Engineer: The binder covers a surface of helices, strands and loops, rich in lysine and arginine, on an integrase zinc-binding domain-containing protein from Cajanus cajan.

The target sequence is MTSIWNHLKEGTLPEDKDEARKMRMRSAKFVIIEDELFKRGVSTPLLKCLTASQAAYVIKEIHQGICDMHSGARSMATRVLRAGYYWPTLKSDCQSHIQKCKECQ

The starting minibinder, our first template, is NVEEIIRRIREYVEAFIENLDKPPEVKRLMKKIVEEFIYYLEPHLEDLEYAHMIVVENPDDEELKKRIKERLREDLEMQIRIIREDSQ

Analyst: Its second and third helices form the interface. The structures and the changes in binding all come from a computational model, not from measurement.

Engineer: What about arginine in place of the binder's Glu42, which forms salt bridges with the target's Lys22 and Arg26?

Analyst: That mutation is predicted to be harmful. Arg42 finds no lasting partner, and the binder's Glu46 loses the target's Tyr86. A positive charge probably suits this basic patch poorly.

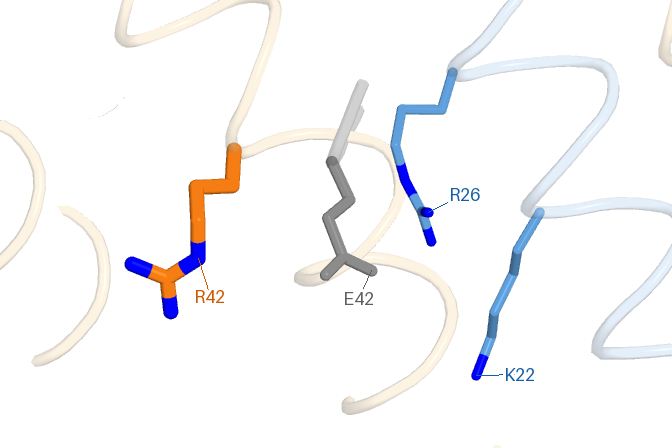
Arginine in place of Glu42 near the target's Lys22 and Arg26, with the old side chain gray, the new one orange and target residues blue. Only one of the repeated predictions is pictured each time, with dashes for its possible hydrogen bonds; some don't hold up in repeat predictions, and the text doesn't count them.

Engineer: And methionine in place of Gln79, which lies against the target's Met25 and hydrogen-bonds to its backbone?

Analyst: It is predicted to be harmless, but no gain. Met79 keeps the packing without the hydrogen bond, suggesting that bond is dispensable.

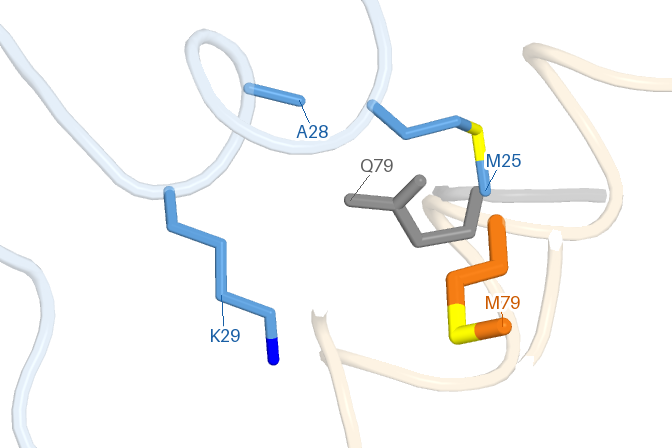
Methionine in place of Gln79, with the target's Met25, Ala28 and Lys29.

Engineer: Suppose that mutation comes with aspartate in place of Glu46, asparagine in place of Asp47 and methionine in place of Leu64. On the target, Glu46 hydrogen-bonds to Tyr86, Asp47 pairs with Lys29 and Lys39, and Leu64 grazes Ser43 and Arg82.

Analyst: The combination is predicted to be harmful. Met64 reaches Arg82, but the shorter Asp46 hardly meets Tyr86, and Asn47 trades its salt bridges for a hydrogen bond to Lys39. Lost reach and charge are plausible causes, though neither is isolated.

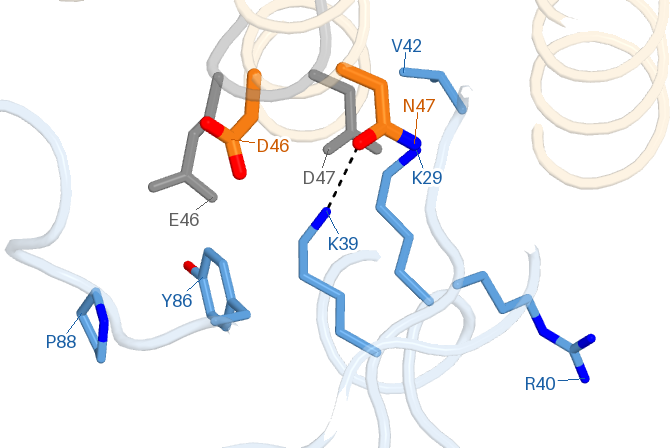
Asparagine in place of Asp47 and aspartate in place of Glu46, with the target's Lys29, Lys39, Val42 and Tyr86.

Engineer: What about arginine in place of Met78, which rests on the target's Ala28 and Arg40?

Analyst: This is predicted to be helpful, and the mutant becomes the template. Arg78 lies against Arg40 despite their like charges, while the binder's His44 gains a hydrogen bond to the target's Lys29. The contacts don't clearly explain the gain.

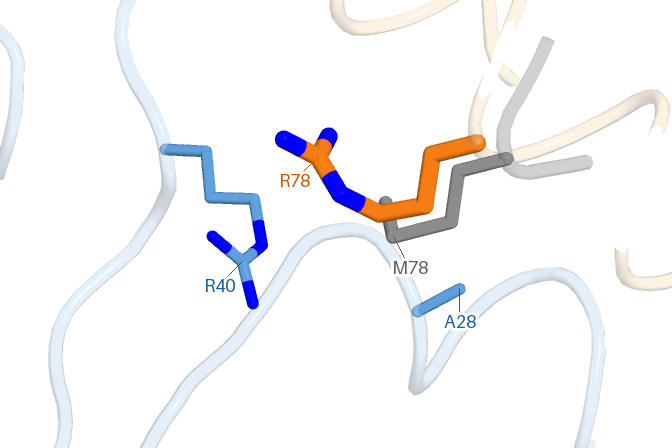
Arginine in place of Met78, beside the target's Ala28 and Arg40.

Engineer: Take arginine in place of Glu35, aspartate in place of Tyr39, isoleucine in place of Pro43 and isoleucine in place of Arg67. Glu35 has no regular partner. On the target, Tyr39 covers Arg21 and Lys22, Pro43's backbone hydrogen-bonds to Lys29, and Arg67 bonds to Ser43's backbone, near Arg82.

Analyst: Together they are predicted to be helpful, and all are carried forward. Arg35 pairs with the target's Asp18, and Asp39 with Arg21 and Lys22. Ile43 settles against the target's Met25, Arg26 and Lys29, and Ile67 against Ser43, removing a like charge near Arg82. Better charge matching and packing may outweigh the salt bridges lost by the binder's Glu36 and Glu42, but no single mutation can be credited.

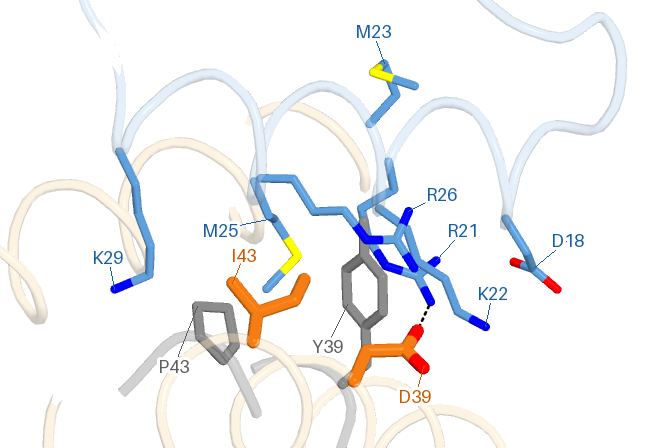
Aspartate in place of Tyr39 and isoleucine in place of Pro43, with the target's Arg21, Lys22, Met25, Arg26 and Lys29.

Engineer: How about glutamate in place of Gln79, over the target's Met25?

Analyst: The predicted effect is neutral, so glutamine stays. Like methionine, glutamate keeps the packing and drops the hydrogen bond, so length may matter more than polarity here.

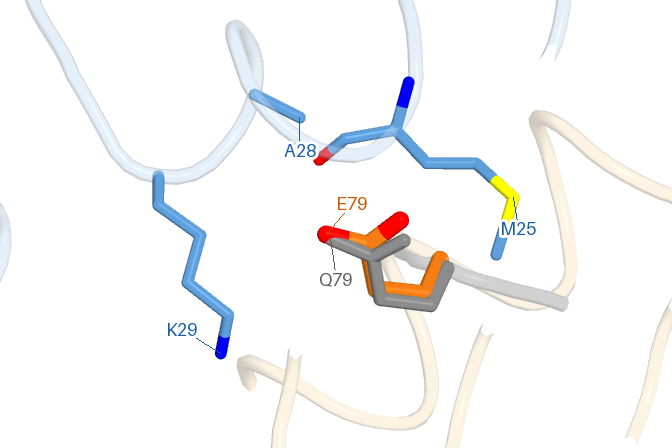
Glutamate in place of Gln79, with the target's Met25, Ala28 and Lys29.

Engineer: Consider aspartate in place of Ile43, glutamine in place of Glu49, aspartate in place of Met53 and leucine in place of Ile54. On the target, Ile43 covers Met25, Arg26 and Lys29, Glu49 pairs with Lys91, Met53 meets Arg74, and Ile54 meets Thr78.

Analyst: This set is predicted to be very harmful. Asp43 and Asp53 form salt bridges with Lys29 and Arg74, but the original packing at all the mutated positions goes, along with the links to the target's Lys91 and Tyr86. New charge pairs apparently cannot replace that fit.

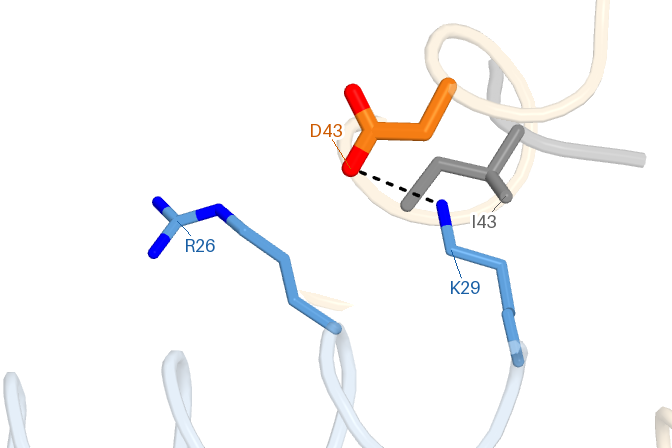
Aspartate in place of Ile43 near the target's Arg26 and Lys29, with the old binder laid onto the new pose.

Engineer: And aspartate in place of Tyr50, which leans on the target's Leu81?

Analyst: It is predicted to be harmless, without earning a place in the template. Asp50 still touches Leu81 and adds a salt bridge to the target's Lys91, perhaps compensating for the lost ring.

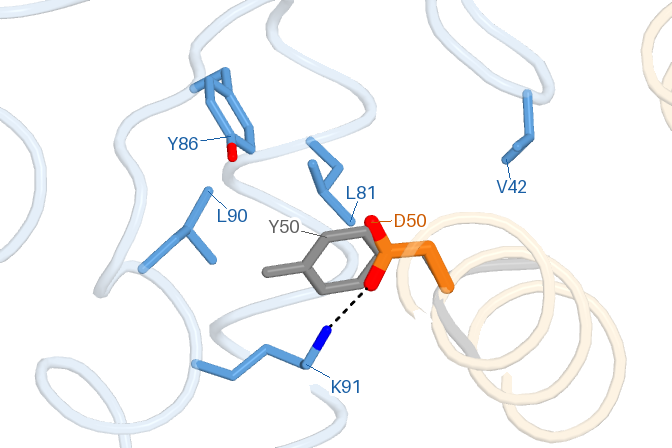
Aspartate in place of Tyr50, with the target's Leu81 and Lys91.

Engineer: What of leucine in place of Tyr50, histidine in place of Glu57, glutamine in place of Arg78 and tryptophan in place of Asp86? On the target, Tyr50 touches Leu81, Glu57 spans Arg74, Ser75 and Thr78, Arg78 meets Ala28 and Arg40, and Asp86 pairs with Arg24.

Analyst: That mutant is predicted to be harmful to binding. Leu50 and His57 keep their neighbors, and Trp86 lies across the target's Ala20, Arg21 and Arg24, but Gln78 only skims its partners. That loosening, or removing acids beside arginines, could be responsible.

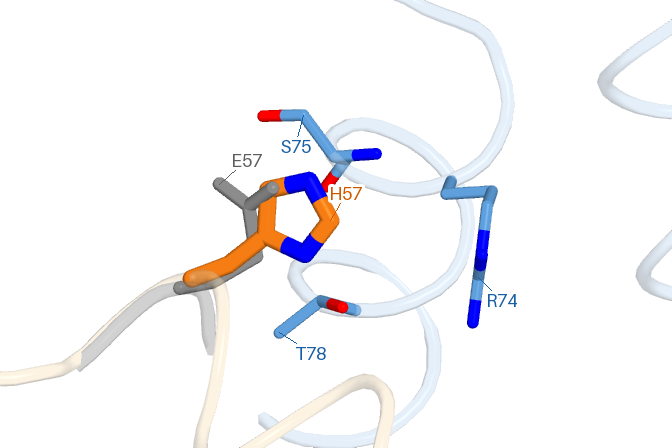
Histidine in place of Glu57, with the target's Arg74, Ser75 and Thr78.

Engineer: Arginine in place of Lys32, which has no persistent target contact?

Analyst: Predicted to be harmless, and not adopted. Arginine keeps the charge and likewise stays clear of the target.

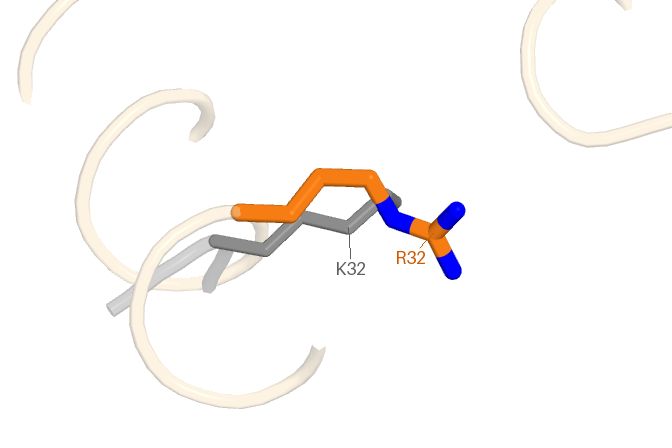
Arginine in place of Lys32, with no target residue close enough to draw.

Engineer: Serine in place of Glu36, which now just brushes the target's Arg21?

Analyst: No change is predicted. Ser36 only skims the target's Arg21 and Met25, so this position seems peripheral.

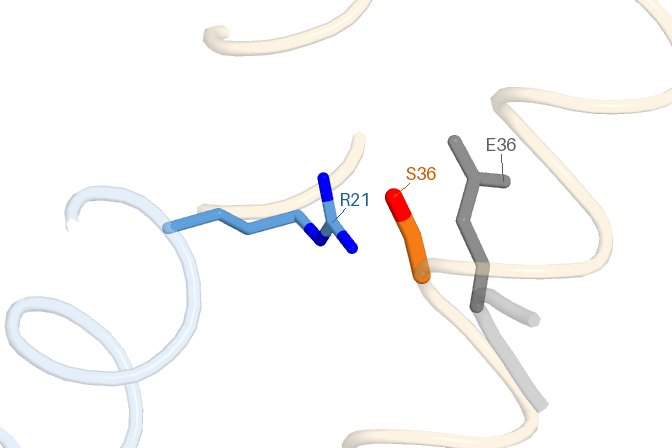
Serine in place of Glu36, near the target's Arg21.

Engineer: Alanine in place of Ile38, which lacks a target partner?

Analyst: The smaller side chain is predicted to be harmless, probably because neither residue engages the target.

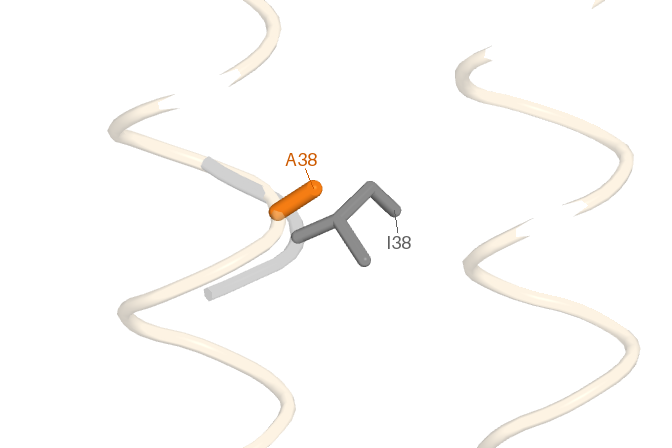
Alanine in place of Ile38, with no target residue in range.

Engineer: Serine in place of Val56, at the fringe of the target's Arg74?

Analyst: This is predicted to be neutral. Ser56 remains marginal, though the binder's Glu57 slips off Arg74. The template is unchanged.

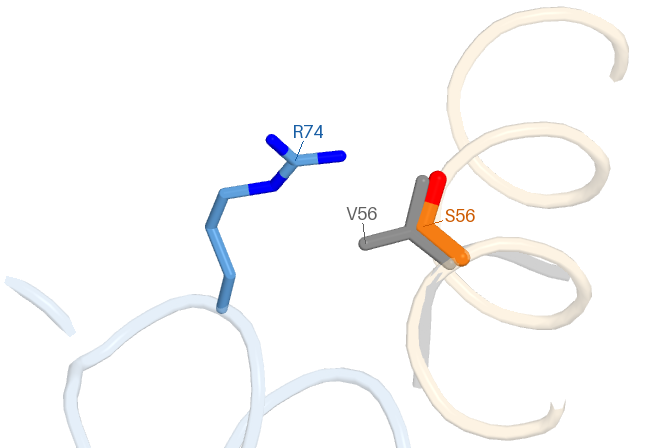
Serine in place of Val56, near the target's Arg74.

Engineer: Glutamate in place of His44, now only lightly touching the target's Lys29?

Analyst: The mutation is predicted to be helpful and joins the template. Glu44 forms a salt bridge with Lys29, alongside the binder's Asp47 and Asp75. Turning a weak contact into a charge pair likely explains the gain.

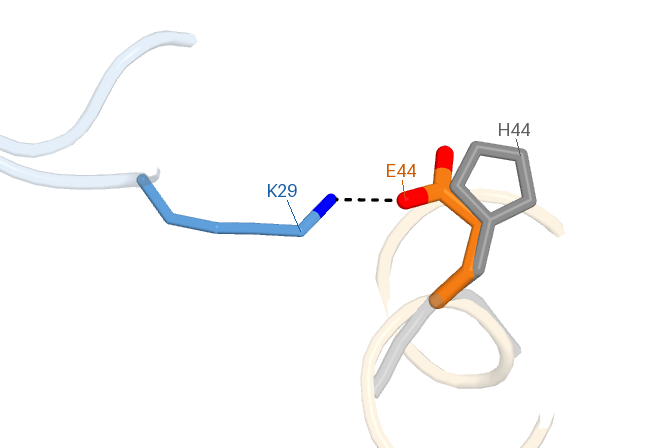
Glutamate in place of His44, beside the target's Lys29.

Engineer: On this template Glu36 has no stable contact. What does serine in place of Glu36 do here?

Analyst: Again it is predicted to be harmless, merely grazing the target's Arg21 and Met25. Glutamate stays.

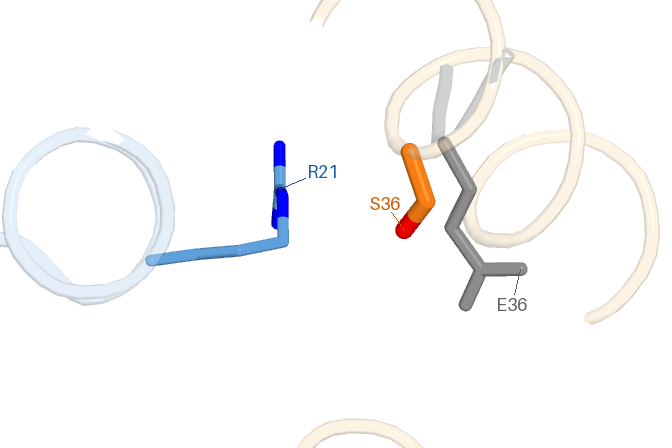
Serine in place of Glu36, with the target's Arg21.

Engineer: Take valine in place of Tyr50, isoleucine in place of Leu64, glutamine in place of Arg71 and histidine in place of Arg78. On the target, Tyr50 touches Leu81 and Lys91, Leu64 brushes Ser43 and Arg82, and Arg78 meets Ala28 and Arg40. Arg71 lies along a target loop, hydrogen-bonding to the backbone of Gly41 and Pro45.

Analyst: These are predicted to be severely harmful together. Gln71 bonds to Gly41 and Ser43 but loses Pro45, His78 loses Arg40, Val50 swaps Lys91 for the target's Val42, and Ile64 stays marginal. The binder's Ala51 and Ile54 also lose their packing. Shorter side chains may loosen the whole interface, though the blame can't be divided.

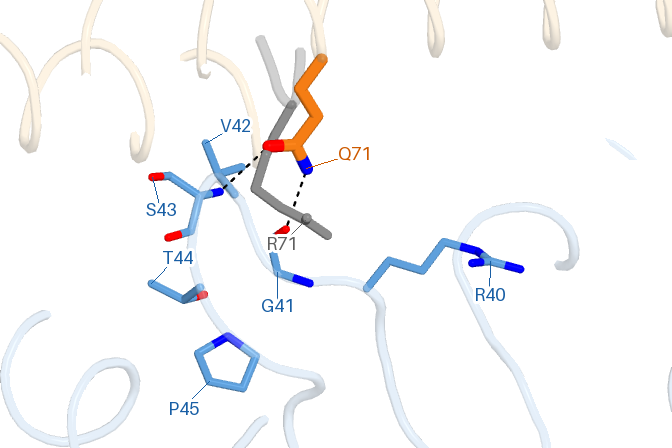
Glutamine in place of Arg71, along the target's Arg40 through Pro45.

Engineer: Isoleucine in place of Val55, which makes no lasting target contact?

Analyst: The extra bulk is predicted to be harmless and isn't kept. Ile55 doesn't engage the target either.

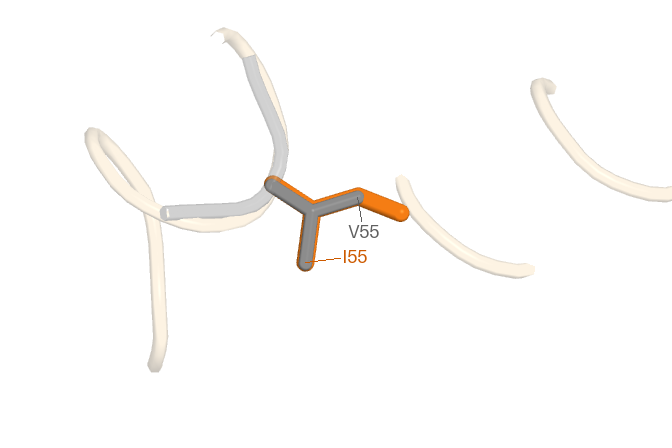
Isoleucine in place of Val55, with no target residue nearby.

Engineer: And alanine in place of Ile38, still without a partner, on this template?

Analyst: The prediction is neutral again. Ala38 makes no contact, although the binder's Glu57 loses its packing against the target's Arg74.

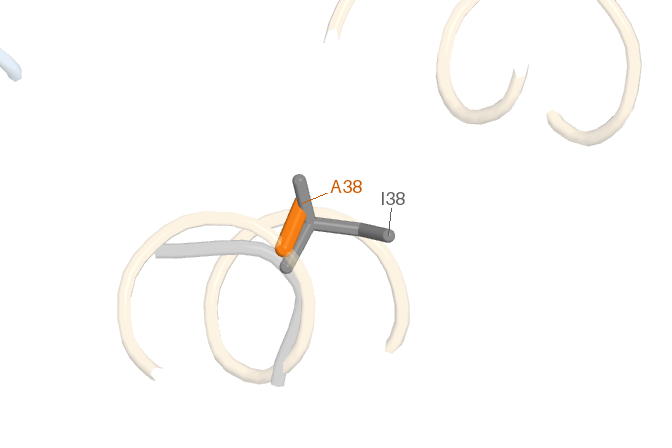
Alanine in place of Ile38, with no target residue close enough to show.

Engineer: What about aspartate in place of Tyr50, now that the ring touches the target's Leu81 and Lys91?

Analyst: It is predicted to be harmless here too, so tyrosine remains. Asp50 keeps Leu81 and pairs with Lys91, which loses packing with the binder's Glu49 but gains it with Met53. It looks like an even trade.

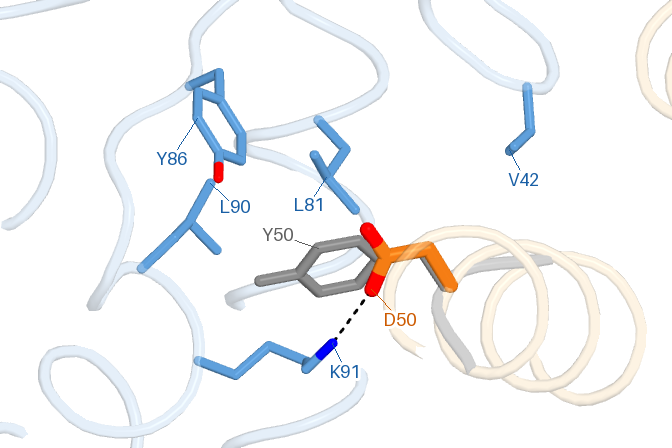
Aspartate in place of Tyr50, among the target's Val42, Leu81, Tyr86, Leu90 and Lys91.

Engineer: Which design comes out best?

Analyst: The template carrying Arg35, Asp39, Ile43, Glu44, Ile67 and Arg78. It is predicted to bind far better than the start, with a confidently modelled interface.

Its sequence is NVEEIIRRIREYVEAFIENLDKPPEVKRLMKKIVREFIDYLEIELEDLEYAHMIVVENPDDEELKKIIKERLREDLERQIRIIREDSQ

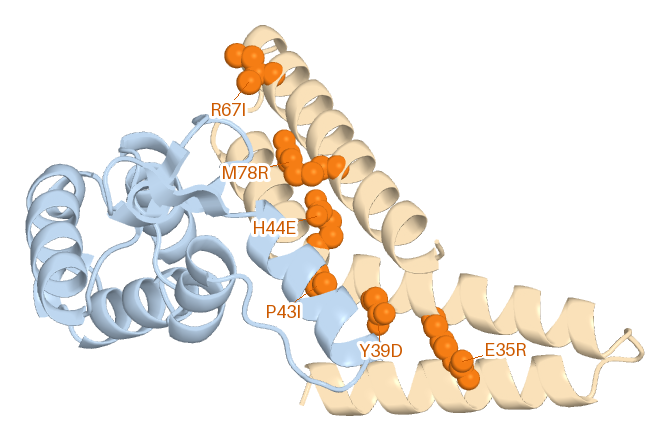
The final complex, with the target pale blue, the binder pale orange and side chains that differ from the start as orange spheres.

Engineer: So what does this target want from a binder?

Analyst: The predictions favor acids facing its basic residues: the binder's Asp39, Glu42 and Asp86 at the target's Arg21, Lys22 and Arg24, and Glu44, Asp47 and Asp75 around Lys29. Likewise, the binder's Glu49 and Glu57 meet Lys91 and Arg74, while Glu46 reaches Tyr86.

They also favor nonpolar packing, with the binder's Ile43, Ile82 and Ile83 on the target's Met25, Met53 on Arg74, Ile54 on Thr78, and Ile67 and Ile68 on Ser43. Long arginines suit binder positions 71 and 78, while positions 50 and 79 tolerate some variety.

The predictions argue against reversing the charge of the binder's Glu42. Less certainly, since these mutations came in groups, they argue against shortening those arginines, stripping acids from the interface, or trading nonpolar packing for extra salt bridges.